Client: The target is a DNA-binding CsgD family transcriptional regulator from Sphingorhabdus: MKKIESFDFWEFVTMLELDPVNGMPILTAREQQVLELVAQGLSAKEVAQEIEIAPRTVERHIENVRLKTRARNRTHMVTLALESGILMLSKDEY

The starting antibody Fv, numbered sequentially along each chain, is: VH: EVQLVQSGGGLVQPGRSLRLSCTASGFTDNDDNMSWVRQAPGKGLEWVGFIRSKRKSYTTEYAASVKGRFTISRDDSKSIAYLQMNSLKTEDTAVYYCTRNDSPYIYWGQGTLVTVSS VL: DVVMTQSPLSLPVTPGEPASISCRSSQSLVSEDNPQDVDWYLQKPGQSPQLLIYLTSLRFSGVPDRFSGSGSGTDFTLKISRVEAEDVGVYYCMQVIDDAPLTFGPGTKVDIK

Folding the sequences together gives this model.
């Protein structure tokens, strides 16, 4: 068996405190913005009006975030984003 | 359920006019563009033109092949779009489809045959 | 104006074999702040076009998972992992840019050889 203080030990501890399977995804600025608004309960159409882009473009951003977070659906996407620290709720979002 | 139901069409002589209708139901609002697309027998799909929503002032755009002859309009109170086709040519013979955006999808009507022949 | 092309224009297939259709736009469809996509349609003989793939890669409801779409920029691909007899027809890619004309590829006729 390998030594406890080896490279494997520190990587193991890091993996236990961070979800190594879900490593931090890299979102674009637009993807982050869209995610934050979706997390507030806005529809894609409402998000589109808020940030003045096309609704279809918002849907593309949502799908990109879902894929990057490895989520099954939009609800799961928000949960995984909160768990990973990509998304942080403010008092106004409650 | 979302539907686009088309009416109008038929056989007309060159130089004559015809008006097609497209009735929408099941859409959440009227804030979507409505388009006409045609397909000549044995050919591919060709965009004809569209009309924007009330929020975009009902502006229209047309393909060069029909500009000046065709006019698209809409009546949001009845959820109907119209394609007025004037000065019809034999080259306008096609199945005409109406389409409507409701992001992320584009919905299609069943198609209406227009035959322009002497 | 944007021109869409497709390759091949005719694709004879054997049932059970894979098939691949390419679509290319004359202009870049991707920007950092406003990415653009293509939709894929199948038109069976005597029918209106039916949606298969939207937003480049998402299968429409009821579409079998043997259909997949991919691509970015100017190059897009539709794949059928195992062609079935019911898959015959003409496949069109359509560029969707918000608030702009719909632009279609010329179509790819898929037929059983």
């Amino acid at each position: 068996m390998k030594k406890i203080e080896s490279f494997d030990f520190w990587e193991f501890v890091t993996m236990l405190e961070l979800d190594p399977v879900n490593g931090m995804p890299i979102l674009t600025a637009r993807e982050q913005q869209v995610l934050e608004l979706v997390a507030q309960g806005l529809s894609a159409k409402e998000v589109a009006q808020e940030i003045e882009i096309a609704p279809r473009t918002v849907e593309r951003h949502i799908e990109n975030v879902r894929l990057k977070t490895r989520a099954r659906n939009r609800t799961h996407m928000v949960t995984l984003a909160l768990e990973s620290g990509i998304l942080m709720l403010s008092k106004d979002e409650y | 359920e979302v539907q686009l139901v088309q009416s109008g069409g038929g056989l007309v002589q060159p130089g004559r006019s015809l008006r097609l209708s497209c009735t929408a139901s099941g859409f959440t609002d009227n804030d979507d563009n409505m388009s006409w697309v045609r397909q000549a027998p044995g050919k591919g799909l060709e965009w004809v033109g569209f009309i924007r929503s009330k929020r975009k002032s009902y502006t229209t755009e047309y393909a060069a092949s029909v500009k000046g002859r065709f006019t698209i309009s809409r009546d949001d109170s009845k959820s109907i779009a119209y394609l007025q086709m004037n000065s019809l040519k034999t080259e306008d013979t096609a199945v005409y489809y109406c389409t409507r955006n409701d992001s992320p999808y584009i919905y299609w009507g069943q198609g209406t045959l227009v035959t322009v022949s002497s | 104006d944007v021109v869409m092309t497709q390759s091949p224009l005719s694709l004879p297939v054997t049932p059970g074999e894979p098939a691949s259709i390419s679509c290319r736009s004359s202009q870049s469809l991707v920007s950092e702040d406003n990415p653009q996509d293509v939709d894929w349609y199948l038109q069976k003989p005597g029918q209106s076009p039916q949606l298969l793939i939207y937003l480049t890669s998402l299968r429409f409801s009821g579409v079998p998972d043997r259909f997949s779409g991919s691509g970015s920029g100017t190059d897009f691909t539709l794949k059928i992992s195992r062609v079935e007899a019911e898959d015959v027809g003409v496949y069109y890619c359509m560029q969707v840019i918000d608030d702009a004309p719909l632009t279609f590829g010329p179509g790819t006729k898929v037929d059983i050889k």

Consultant: The structures and every effect on binding are computed, not measured, and reflect how a structure prediction model judges the interface.

Client: What does VL L58I do?

Consultant: L58, in CDR-L2, rests against target E63. Predicted binding is essentially unchanged, so the replacement is not kept. Isoleucine touches E63 too, suggesting that either shape serves here.

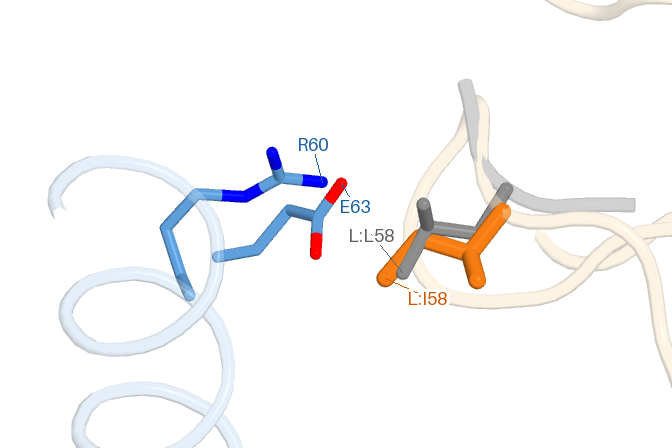
VL L58I with target R60 and E63, showing the old side chain in gray, the new one in orange and target residues in blue. These views use one predicted model apiece and draw its polar contacts as dashes; the text goes by what most predictions agree on, which may be fewer bonds.

Client: And VL L55R, in the same loop?

Consultant: L55 lies against target R56, E59 and R60. With arginine, the modelled interaction gets much weaker, and no reliable bound arrangement emerges. A long, positive side chain probably fits poorly between the target's arginines, despite the nearby glutamate.

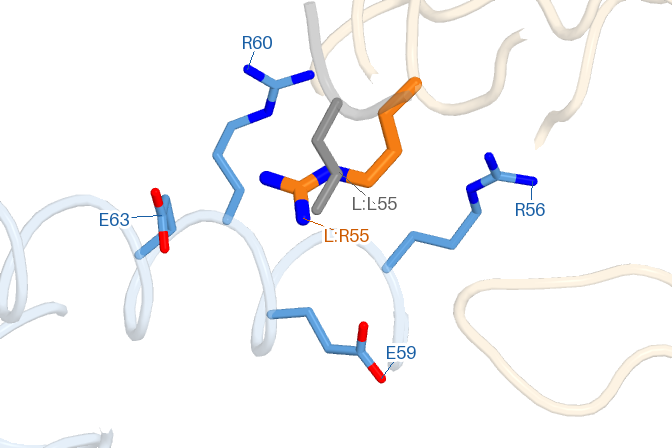
VL L55R with target R56, E59, R60 and E63.

Client: What about VL L55I?

Consultant: Replacing that same leucine leaves computed binding about level, and the parent sequence stays. Isoleucine meets target R56 and E59 but not R60; its similar size and hydrophobicity seem sufficient.

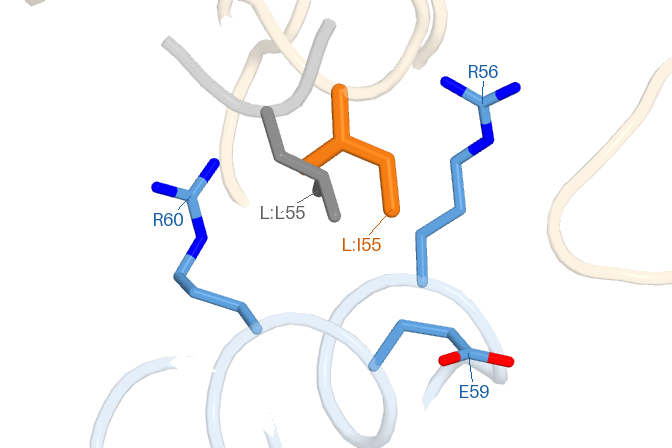
VL L55I with target R56, E59 and R60.

Client: How does VL V96I fare?

Consultant: V96, in CDR-L3, touches target R56. The variant is predicted to bind about as well and is set aside. Isoleucine keeps that contact, and VH R55 now reaches target Q49, with no evident benefit.

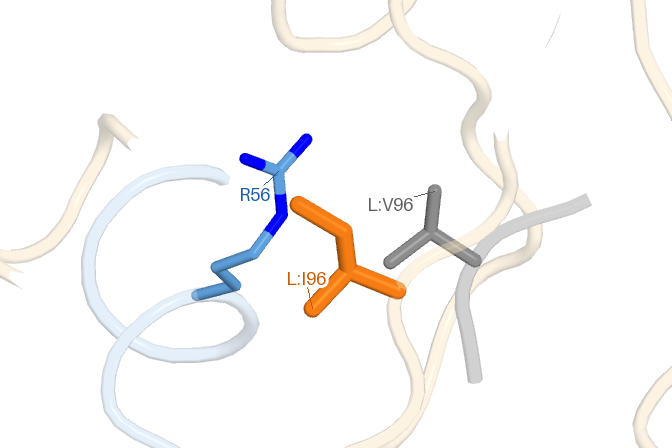
VL V96I with target R56.

Client: What happens with VL F60A?

Consultant: This CDR-L2 phenylalanine has no consistent contact with the target. Predicted binding holds steady, as does the parent sequence. Alanine makes no lasting contact either, so the ring appears to contribute little to the interface.

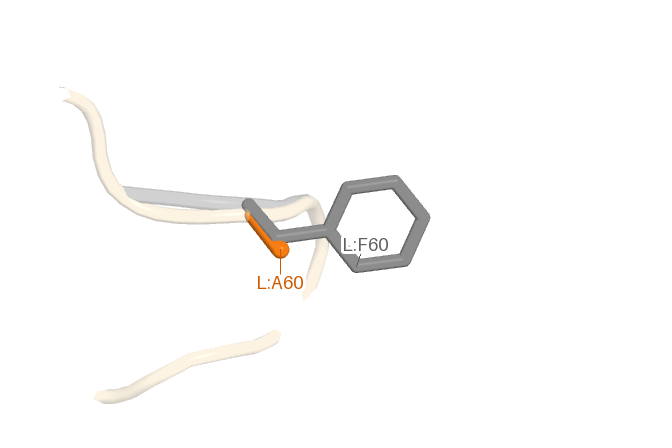
VL F60A, with the old binder laid onto the new pose and no target residue near enough to draw.

Client: And VH N101E?

Consultant: N101, in CDR-H3, also lacks a regular partner on the target. Computed binding goes up, and E101 enters the parent sequence. The glutamate lies against target R56. No salt bridge shows, but its extra reach and negative charge plausibly suit that arginine.

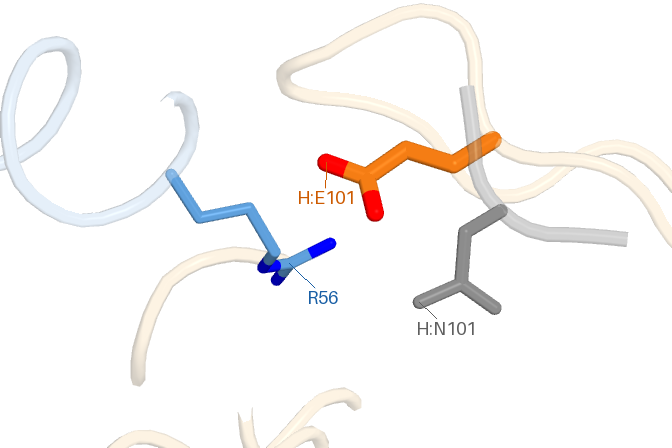
VH N101E with target R56.

Client: What comes of combining VH D31N with VL L55I?

Consultant: D31, in CDR-H1, only grazes target K45 and Q49. L55 now touches target R56 and E59, with a backbone hydrogen bond to R60. The pair is predicted to bind worse and is dropped. N31 loses touch with the target and I55 contacts R56, E59 and R60, while VH D102 gains a salt bridge to K45. Since L55I was neutral earlier, losing the charge near K45 is the likelier cause, though that was a different parent sequence.

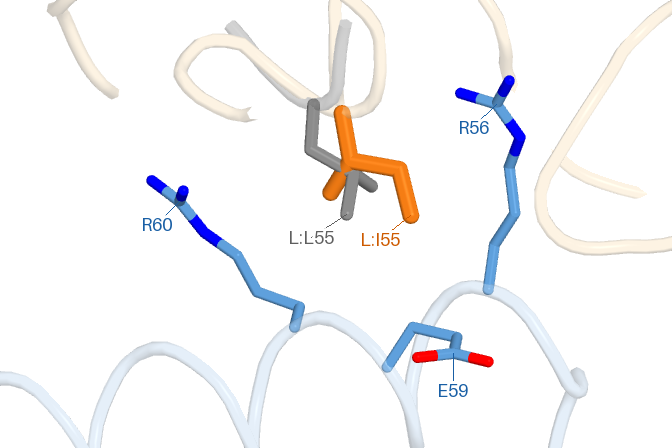
VL L55I with target R56, E59 and R60.

Client: And VH S103Q with VL L55V?

Consultant: S103, in CDR-H3, sits against target P55, and L55 has the contacts just described. Predicted binding is weaker, so neither is kept. Q103 still meets P55, but V55 reaches only R56, and VH E101 loses its contact with R56. Valine may be too short or glutamine may disturb its loop; this step cannot separate them.

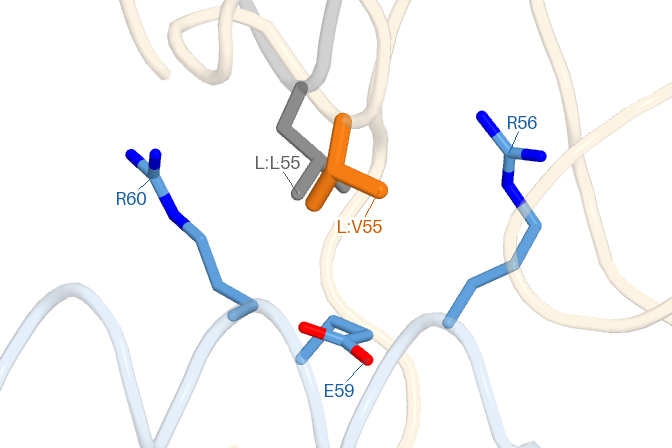
VL L55V with target R56, E59 and R60.

Client: What does VH N33S do?

Consultant: N33, in CDR-H1, makes no sustained contact with the target. The modelled interaction gets stronger, and S33 joins E101 in the parent sequence. Serine has no steady partner either, and VL L55 loses its contact with target R56, so the contacts don't explain the gain.

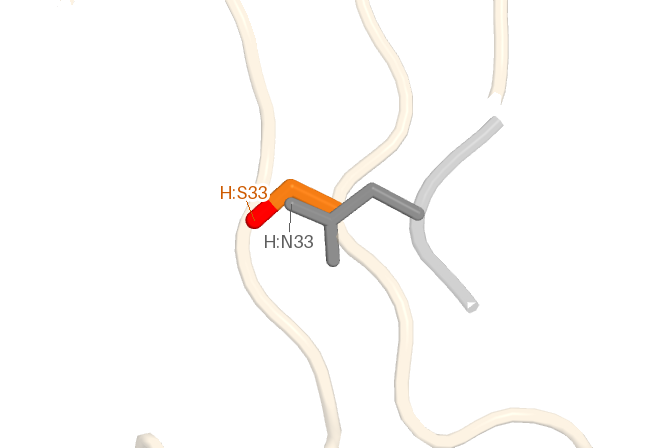
VH N33S, with no target residue near enough to draw.

Client: How about VL D33W?

Consultant: This CDR-L1 aspartate forms a salt bridge with target R30, touches I53 and hydrogen-bonds through its backbone to T57. Computed binding goes down, and the aspartate stays. Tryptophan only leans on R30. Elsewhere, VH S103 gains a hydrogen bond to the backbone of target R56 and VL L55 touches R56 again, apparently too little to offset the lost charge pairing and local fit.

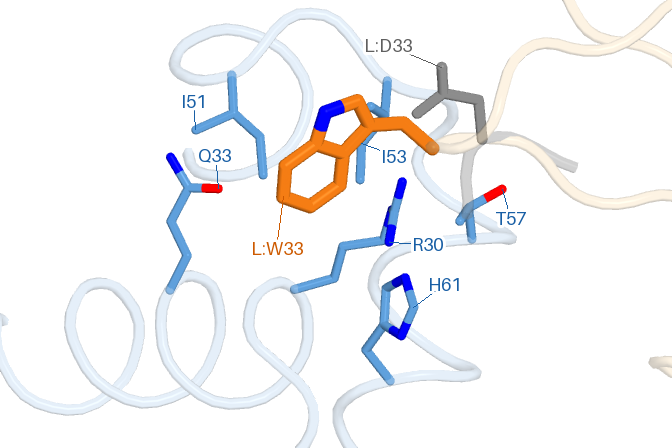
VL D33W with target R30, Q33, I51, I53, T57 and H61.

Client: And VH P104Q?

Consultant: P104, in CDR-H3, touches target E59, and its backbone hydrogen-bonds to R56. The variant is predicted to bind worse and is left behind. Glutamine keeps those contacts and adds a hydrogen bond to E59. VH E101 forms a salt bridge with R56, while VH S103 leaves target P55 to hydrogen-bond with E59. Proline's rigidity may matter more than these added polar contacts.

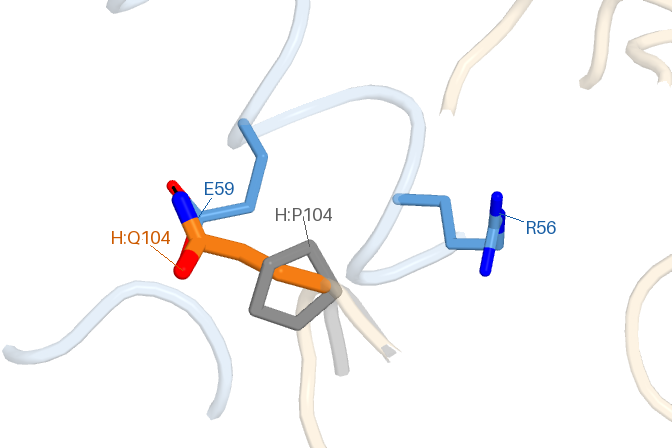
VH P104Q with target R56 and E59.

Client: What about VL P35E/L55H?

Consultant: P35, in CDR-L1, rests on target T57 and R60, while L55 touches E59 and keeps its backbone bond to R60. Predicted binding is far weaker, with no dependable pose, and both are discarded. Losing proline's constraint or putting a polar ring at VL 55 could each be responsible.

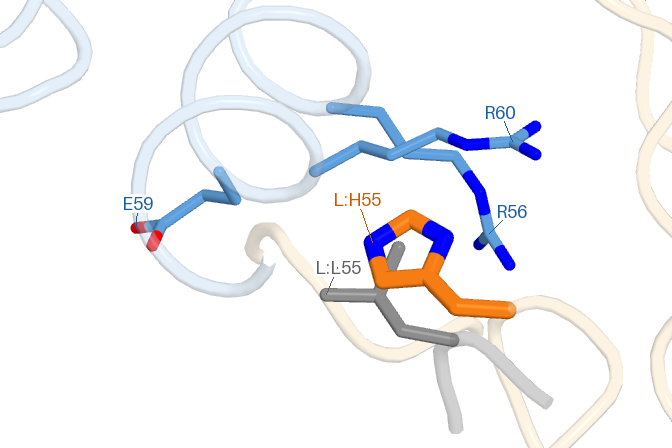
VL L55H with target R56, E59 and R60.

Client: What if we go back with VH E101N?

Consultant: E101 lies against target R56. Computed binding drops sharply, so glutamate remains. Asparagine has no stable contact, and although VH D102 pairs with target K45 and VL L55 regains R56, neither seems to compensate. This supports the value of a longer, acidic side chain here.

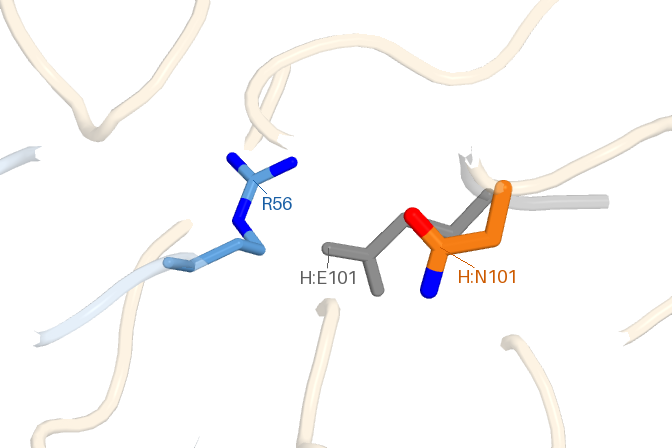
VH E101N with target R56.

Client: And VL D37I/V96Q?

Consultant: D37, in CDR-L1, forms a salt bridge with target R60, and V96 touches R56. Predicted binding is stronger, and both replacements enter the parent sequence. I37 lies along R56 and R60, Q96 hydrogen-bonds to R56, and VH I106 also comes against R56. VL D33 trades its R30 salt bridge and I53 contact for simple contact with R30 and takes over VL E32's backbone bond to target H61. Enclosing R56 more fully may outweigh the lost salt bridges, but neither replacement can be credited alone.

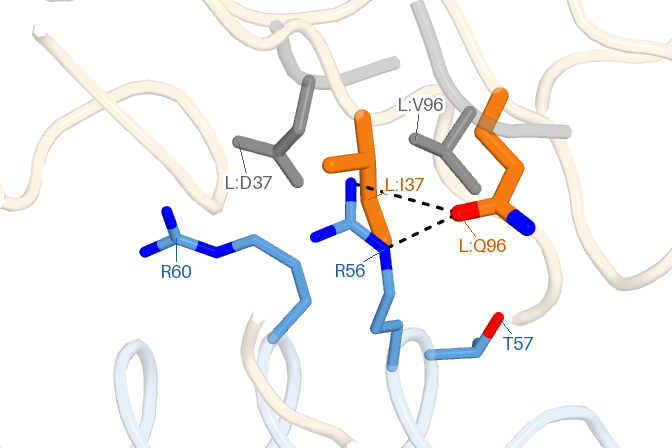
VL D37I/V96Q with target R56, T57 and R60.

Client: What does VH D32W do?

Consultant: D32, in CDR-H1, makes a salt bridge with target K45. The modelled interaction gets weaker, and the parent sequence stands. Tryptophan settles against target K45 and P55, and VH D31 forms its own salt bridge to K45. The lysine probably favors a compact acid at VH 32 over an aromatic ring.

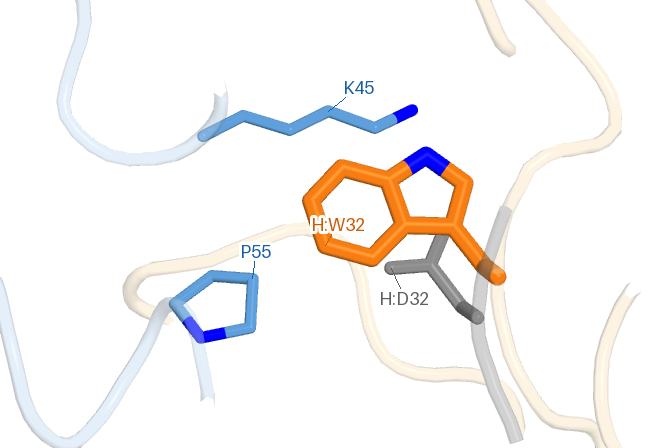
VH D32W with target K45 and P55.

Client: Which design comes out best overall?

Consultant: The one carrying VH N33S/N101E and VL D37I/V96Q. It is predicted to bind much better than the start, with moderate confidence in the modelled interface. Its sequence is: VH: EVQLVQSGGGLVQPGRSLRLSCTASGFTDNDDSMSWVRQAPGKGLEWVGFIRSKRKSYTTEYAASVKGRFTISRDDSKSIAYLQMNSLKTEDTAVYYCTREDSPYIYWGQGTLVTVSS VL: DVVMTQSPLSLPVTPGEPASISCRSSQSLVSEDNPQIVDWYLQKPGQSPQLLIYLTSLRFSGVPDRFSGSGSGTDFTLKISRVEAEDVGVYYCMQQIDDAPLTFGPGTKVDIK

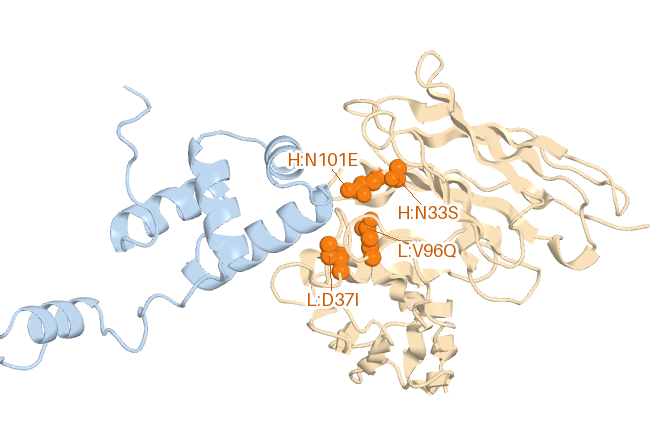
The whole final complex, with the target pale blue, the binder pale orange and side chains that differ from the start as orange spheres.

Client: So what does this target want from a binder?

Consultant: The predictions favor surrounding target R56, on its helix, with mixed chemistry: acids at VH E101 and VL D39, a hydrogen-bonding partner at VL Q96, and aliphatic side chains at VL I37, VL L55 and VH I106. E101 has the clearest support, while I37 and Q96 are supported only as a pair.

They also favor acidic VH D29, D31 and D32 around target K45, VL D33 by target R30, and proline at VH 104 and probably VL 35. Serine is preferred to asparagine at VH 33, for unclear reasons. VL 55 and 58 each accept leucine or isoleucine.

They disfavor arginine at VL 55, asparagine at VH 101, and tryptophan in place of the aspartates at VH 32 or VL 33. Extra hydrogen bonds alone, as with VH P104Q, do not ensure stronger predicted binding.